The target was the YokE-like PH domain-containing protein from Alkalicoccobacillus.

Target sequence: MNTFKEQVAPLGKTYLLVYSKHLETLQSLLDSDENILTIGAQSIKRNRIFAITESRLIIVTFDGKGKEHQIFEQDKIQNIRVKPKMLYYDVSFNYNEEKYNYFPEEGIKLFSPITGSEVHN

Starting minibinder sequence: SEEEEDDRIMAEASELFSASPKAKALFKKFLAKEAKKLGVKPDEVSDREGAKIFKKFLKGPYKEMLAAEQ

In silico complex, binder last:
Amino acid sequence: MNTFKEQVAPLGKTYLLVYSKHLETLQSLLDSDENILTIGAQSIKRNRIFAITESRLIIVTFDGKGKEHQIFEQDKIQNIRVKPKMLYYDVSFNYNEEKYNYFPEEGIKLFSPITGSEVHN
Amino acid sequence: SEEEEDDRIMAEASELFSASPKAKALFKKFLAKEAKKLGVKPDEVSDREGAKIFKKFLKGPYKEMLAAEQ
Repeated sequence: MNTFKEQVAPLGKTYLLVYSKHLETLQSLLDSDENILTIGAQSIKRNRIFAITESRLIIVTFDGKGKEHQIFEQDKIQNIRVKPKMLYYDVSFNYNEEKYNYFPEEGIKLFSPITGSEVHN
Repeated sequence: SEEEEDDRIMAEASELFSASPKAKALFKKFLAKEAKKLGVKPDEVSDREGAKIFKKFLKGPYKEMLAAEQ
């Protein structure tokens, strides 16, 4: 079992510093035996950290517009679509019949535990 | 269609910038200059204008970057 520090290390040194408060909140939201499979960030429109675990998608938002988090059970995420843009990915999905839209920087890699795909088009 | 072509260009840019952090950083600077000419913030640039800007980037700043690396 890797430590939290090791699990979030793929963000890189700059993002670990910039998103330190997001990561503190993320750590507090994890169950004691829950592991992060992929980690990612959004820096356009809002400042968010995304973590996909064995069972959940956890999103922590913290910026000048406010503080919030959202938690999604992976098995209930439907119709996920990941569309590349120049500097981010346009990611959408349905959850409890509501549509959600996010703009992570590495959307294909980040969402691969749910989509199972790394093929683009 | 123009939408499909723009989407293809977005995917090409995404792939380039994933493979080259240097190109990504250079493009961010170029995008900021081009967005200013349009009177919008970089994250407000439409897909259509973004595709045009990326094409300009490939023919100018990116080409110069590659030439300097040889």

All structures described here, and all gains, losses and neutral effects, were computed rather than measured.

## Candidate 1

E3R/M10F was predicted to impair binding severely relative to the starting design, which served as the first reference. In binder helix 1, Glu3 had no persistent target contact, whereas Met10 lay against target Lys85 and Met86. The candidate could not be placed reliably on the target. A rigid ring may fit this loop less well than flexible methionine, although the two edits were not separated.

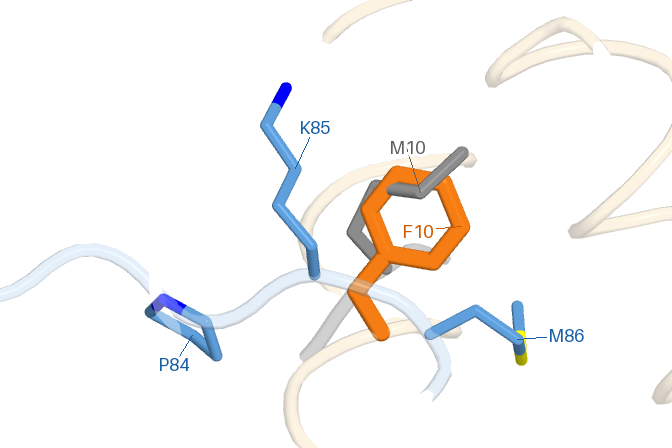
M10F beside target Pro84, Lys85 and Met86, with the old side chain in gray, the new one in orange and target residues in blue. The close-ups each come from a single predicted structure, whose polar contacts are dashed; the text follows the consensus of the predictions, so the two can differ.

## Candidate 2

The predicted effect of D7E/K24E was negative. In binder helix 1, Glu7 kept the salt bridge that Asp7 had made with target Lys83 but lost the accompanying packing. In helix 2, Glu24 rested against target Leu87, as Lys24 had. Either the looser fit at position 7 or the charge reversal at position 24 could have been responsible.

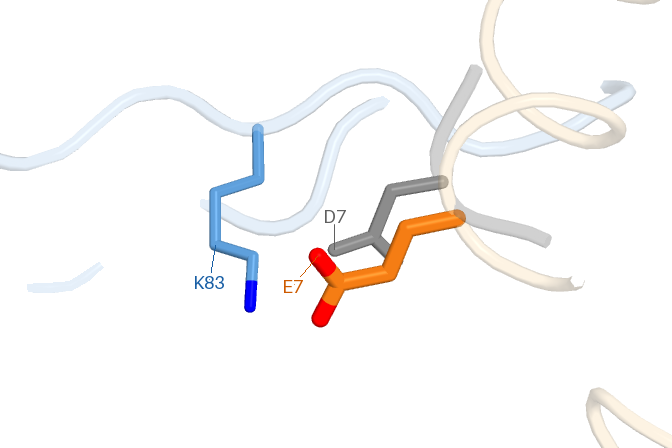
D7E next to target Lys83.

## Candidate 3

K24V/D47N was predicted to destabilize the complex greatly. Binder Lys24 had contacted target Leu87, and Asp47, in helix 3, had formed a salt bridge with target Lys85. No dependable binding mode emerged. Neutral asparagine cannot preserve an ion pair, and valine has less reach than lysine, so both contacts may have suffered.

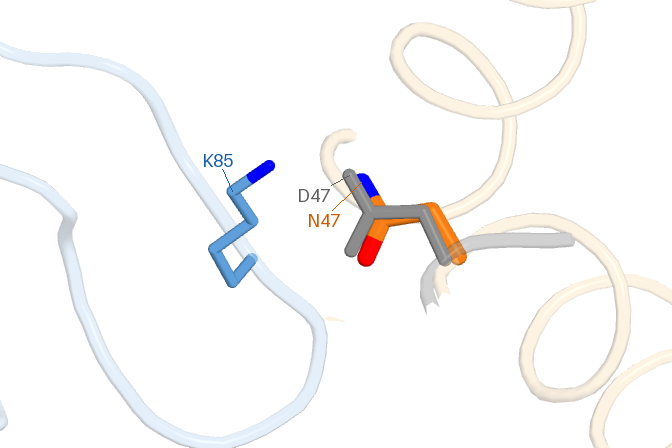
D47N near target Lys85, with the candidate overlaid on the reference pose.

## Candidate 4

S20N/F54Y was predicted to improve binding, and this candidate became the reference. In binder helix 3, Phe54 had only grazed target Met86, whereas Tyr54 packed against it. Binder loop position 20 made no lasting target contact as either serine or asparagine. Aromatic rings pair well with methionine, making Tyr54 the likelier contributor, but neither edit was tested alone.

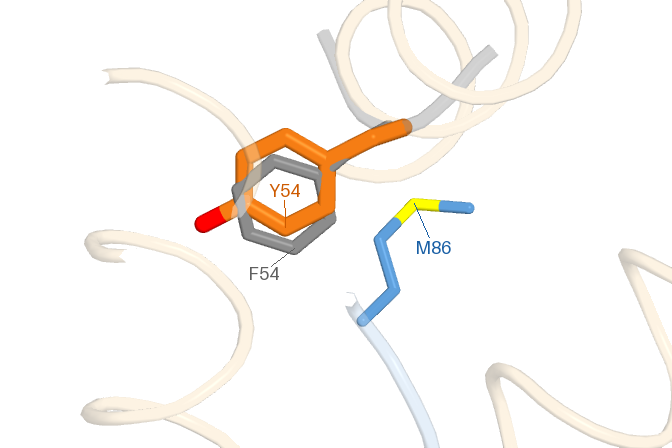
F54Y beside target Met86.

## Candidate 5

S14I/F27W was predicted to be very harmful. Ser14 in binder helix 1 had hydrogen-bonded to target Tyr89, and Phe27 in helix 2 had lain against target Met86 and Leu87. The candidate's position on the target was uncertain. Isoleucine removed the bonding hydroxyl, and both edits added bulk that may have crowded the target loop.

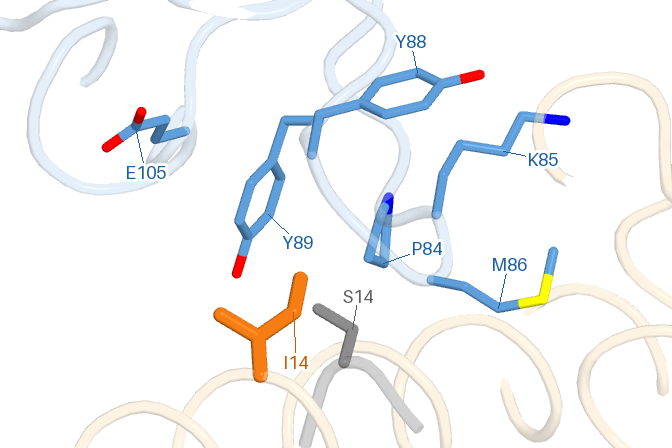
S14I among target Pro84, Lys85, Met86, Tyr88, Tyr89 and Glu105.

## Candidate 6

E3D/K28R was predicted to be harmless but offered no clear gain, so the reference was retained. Binder Glu3 had brushed target Lys83 in the reference, and Asp3 made no steady contact. In helix 2, Arg28 met target Leu87 more lightly than Lys28 had. Both edits preserved charge, which may explain why they were tolerated.

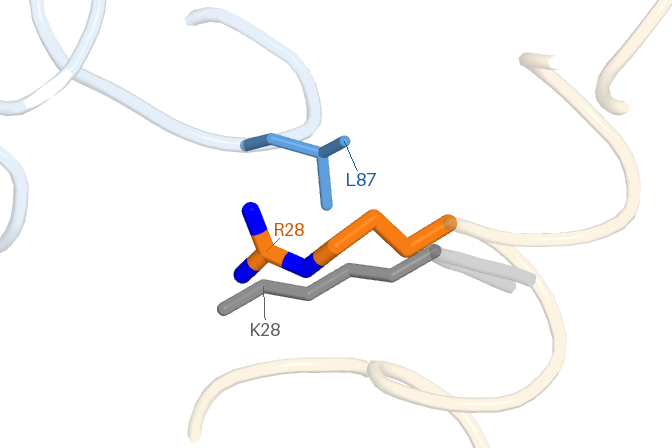
K28R next to target Leu87.

## Candidate 7

For G50S/Y54V, the predicted effect was strongly negative. Both positions in binder helix 3 had faced target Met86, Gly50 with a marginal contact and Tyr54 with a fuller one. Modelling gave no trustworthy arrangement of the new complex. Valine probably could not replace the ring's broad surface against methionine, although Ser50 may also have contributed.

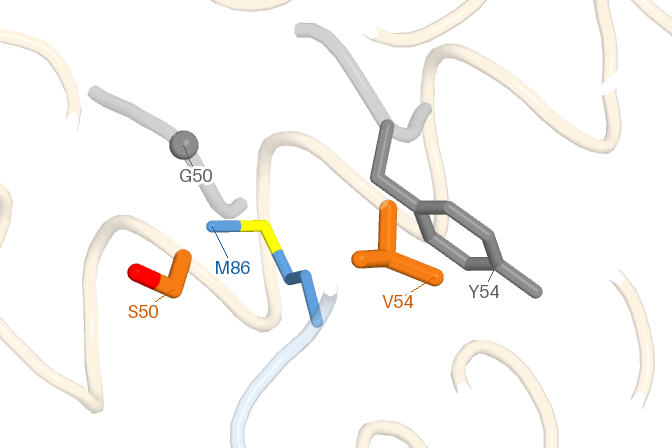
G50S/Y54V around target Met86.

## Candidate 8

M10T/A13V was predicted to impair binding greatly. In binder helix 1, Met10 had covered target Lys85 and Met86, and Ala13 had also sat against Met86. The new contacts could not be assigned with confidence. Threonine and valine both branch close to the backbone, which is less favorable in a helix, and threonine may also have been too short to replace methionine.

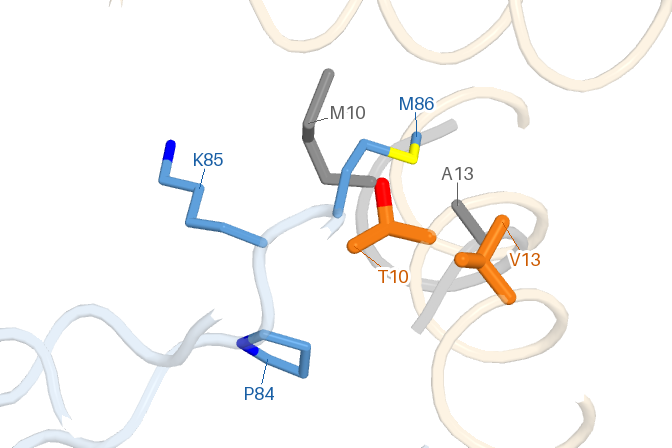
M10T/A13V near target Pro84, Lys85 and Met86.

## Candidate 9

With D7N/Y54R, the complex was predicted to be strongly destabilized. Binder Asp7 had paired with target Lys83, and binder Tyr54 with target Met86. No reliable placement was found. The edits removed a negative charge facing a lysine and put a positive one beside a nonpolar side chain, and either could have been costly.

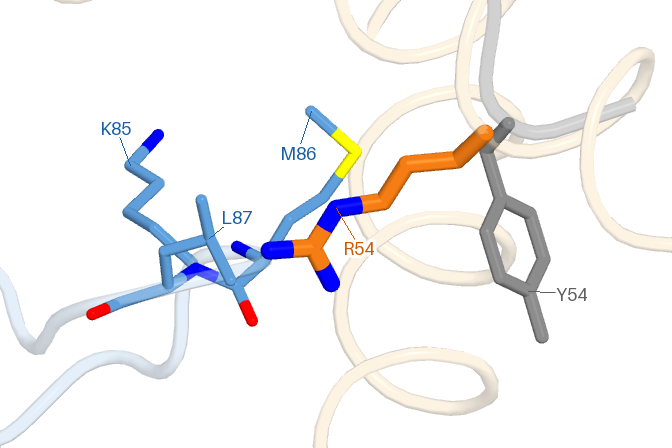
Y54R near target Lys85, Met86 and Leu87, superimposed on the reference pose.

## Candidate 10

A11F/D47N was predicted to be highly harmful. Ala11 in binder helix 1 had just reached target Pro84, while binder Asp47 had made both packing and ionic contacts with target Lys85. The binding mode became uncertain. Phenylalanine may have been too large beside the proline, and a second large decline involving D47N suggested that the salt bridge mattered.

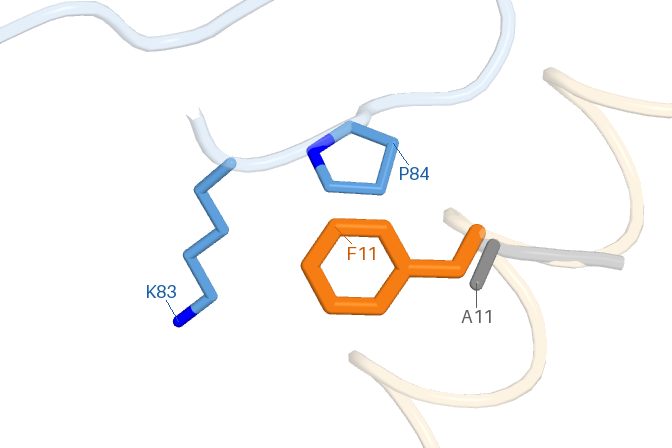
A11F beside target Lys83 and Pro84, overlaid on the reference pose.

## Candidate 11

E3I/K28D had a large negative predicted effect. Binder Glu3 had only skimmed target Lys83, whereas binder Lys28 had leaned on target Leu87. The candidate could not be positioned with confidence. Lysine and the tolerated arginine both offer a hydrocarbon stretch to leucine, whereas short, charged aspartate was probably a poor partner. An effect of Ile3 could not be excluded.

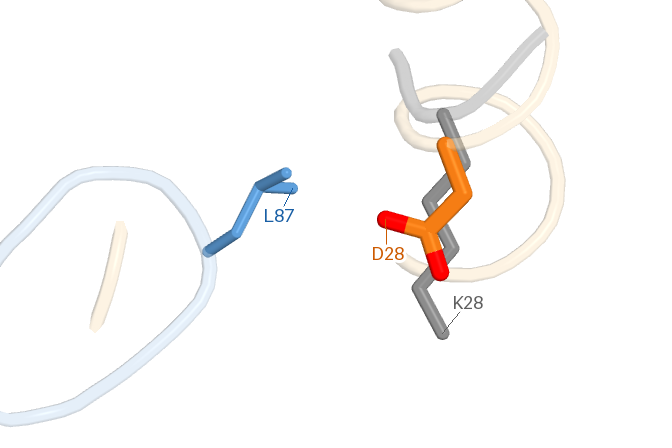
K28D next to target Leu87.

## Candidate 12

K28N/D47A was predicted to destabilize the complex severely. The replaced binder residues, Lys28 and Asp47, had engaged target Leu87 and Lys85, respectively, and no convincing complex was obtained without them. The result was consistent with a need for length at position 28 and negative charge at position 47, without distinguishing between the two.

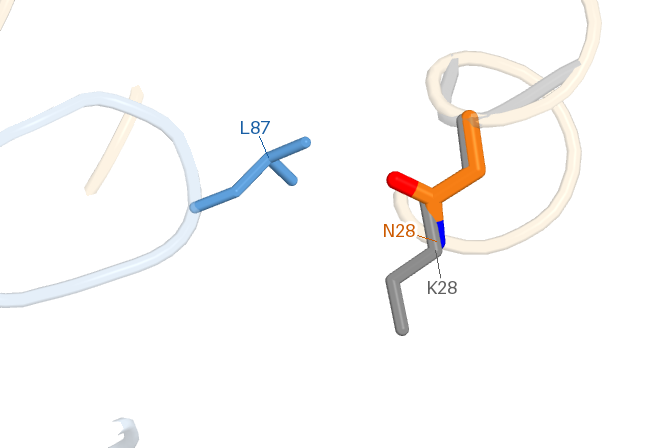
K28N near target Leu87, superimposed on the reference pose.

## Candidate 13

E3M/F17R was predicted to impair binding sharply. Phe17 in binder helix 1 had packed against target Met86 and Leu87. Arg17 kept the Leu87 contact and hydrogen-bonded to the backbone of target Lys85 and Met86, but gave up the packing against Met86. Binder Met3 lacked the faint contact of Glu3 with target Lys83.

Elsewhere, binder Leu31 gained a contact with target Leu87, while binder Ala13 and Lys24 lost theirs with Met86 and Leu87, respectively. The new hydrogen bonds apparently did not compensate for the disturbed nonpolar packing.

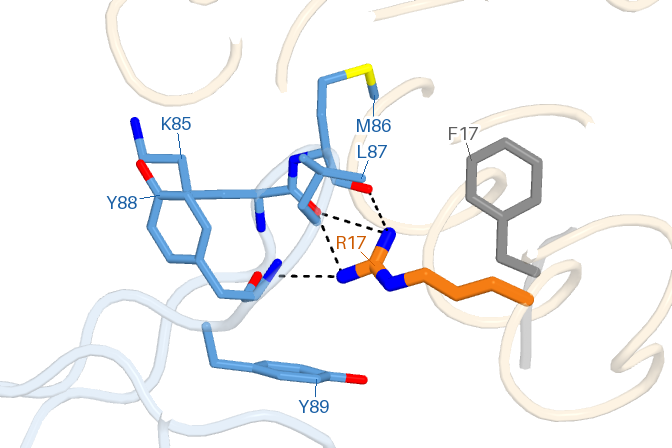
F17R among target Lys85, Met86, Leu87, Tyr88 and Tyr89.

## Candidate 14

A13G/G50K was predicted to stabilize the complex, and both edits joined S20N/F54Y in the reference. Where binder Gly50 had scarcely reached target Met86, Lys50 lay along it and hydrogen-bonded to the backbone of target Lys85. Binder Gly13 retained only a trace of the contact between Ala13 and target Met86.

Binder Ser14 also switched its hydrogen bond from target Tyr89 to the Met86 backbone, and binder Asp7 lost its salt bridge with target Lys83. Lysine's nonpolar stem and hydrogen-bonding tip plausibly suited this loop, and glycine may have made room, but their contributions were not isolated.

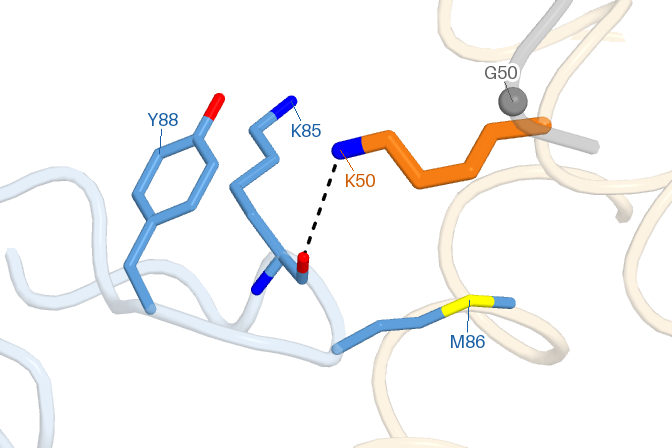
G50K beside target Lys85, Met86 and Tyr88.

## Candidate 15

The predicted effect of S14V/F17I was strongly negative. Binder Ser14 had bonded to the backbone of target Met86, and binder Phe17 had spanned target Met86 and Leu87. The new arrangement was poorly defined. Valine has no hydroxyl to maintain the bond, and isoleucine, though nonpolar, may not have matched the reach of the flat ring.

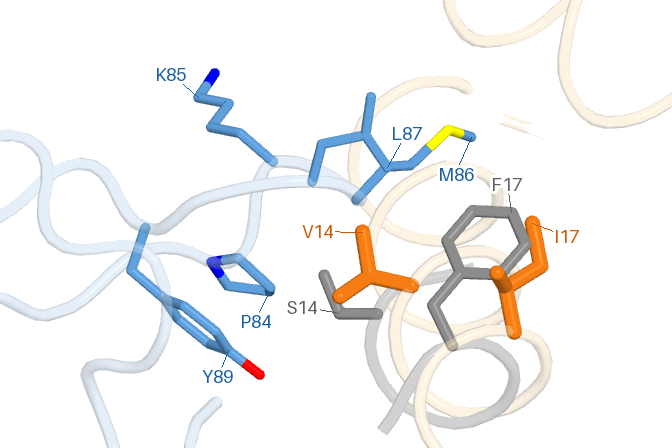
S14V/F17I near target Pro84, Lys85, Met86, Leu87 and Tyr89, overlaid on the reference pose.

## Candidate 16

K24H/F27L was predicted to be very harmful. In binder helix 2, Lys24 had flanked target Leu87, and Phe27 had contacted both Met86 and Leu87. Modelling did not settle on a credible complex. Leucine may have underfilled the space left by phenylalanine, and histidine may have substituted poorly for lysine's flexible chain.

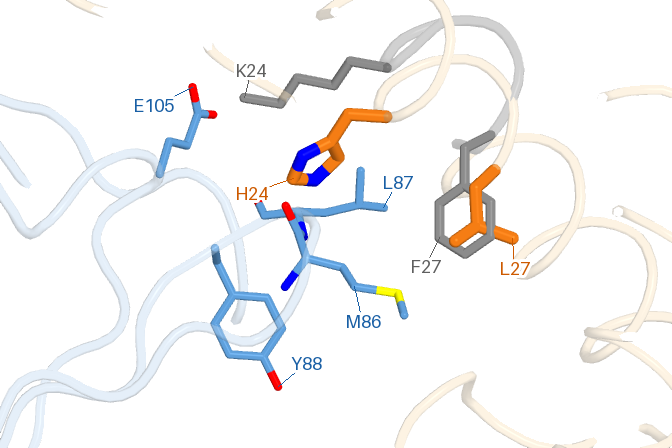
K24H/F27L with target Met86, Leu87, Tyr88 and Glu105, superimposed on the reference pose.

## Candidate 17

F27M/Y54H was predicted to impair binding greatly, leaving the reference unchanged. Binder Phe27 and Tyr54 had both bordered target Met86, with Phe27 also meeting Leu87. The candidate's contacts could not be established. Flexible methionine and smaller, more polar histidine probably enclosed these target side chains less well, although either edit could have dominated.

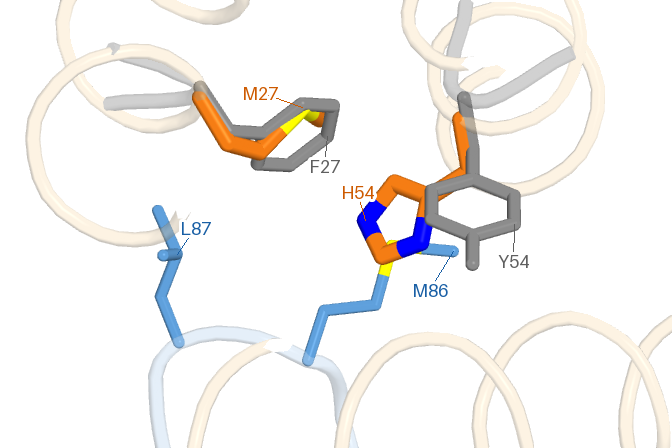
F27M/Y54H around target Met86 and Leu87, overlaid on the reference pose.

## Final design

Candidate 14 was the best design overall. It carried A13G/S20N/G50K/F54Y, was predicted to bind far better than the starting design, and had a confidently modelled interface.

Final sequence: SEEEEDDRIMAEGSELFSANPKAKALFKKFLAKEAKKLGVKPDEVSDREKAKIYKKFLKGPYKEMLAAEQ

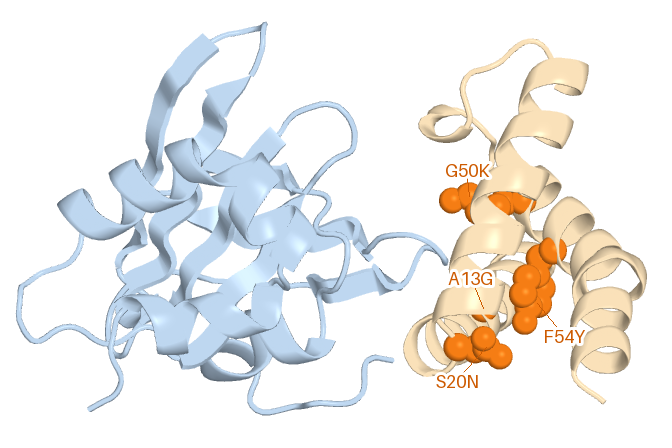
The whole final complex, with the target in pale blue, the binder in pale orange and side chains that differ from the start as orange spheres.

## What the predictions favored

The predictions favored a binder that surrounded the target loop residues Lys85, Met86 and Leu87 with three helices. Binder Phe17 and Phe27 supplied aromatic surfaces for Met86 and Leu87, Tyr54 added a ring against Met86, and flexible Met10 covered Lys85 and Met86. Long side chains at binder positions 24 and 28 flanked target Leu87. Both were lysine, with arginine tolerated at 28.

The favored polar contacts addressed the same loop. Binder Asp47 offered a negative charge to target Lys85, small Ser14 bonded to the Met86 backbone, and long Lys50 reached the Lys85 backbone while lying against Met86. The salt bridge between binder Asp7 and target Lys83 was absent from the best design.

Because edits came in pairs, the changes to avoid could only be inferred. Disfavored candidates replaced binder Met10, Phe17 or Phe27, put valine, arginine or histidine at 54, neutralized Asp47, shortened the side chains at 24 or 28, or exchanged Ser14 for a branched nonpolar residue. Added backbone hydrogen bonds accompanied a predicted gain when the aromatic contacts were preserved, but not when they came at the expense of Phe17.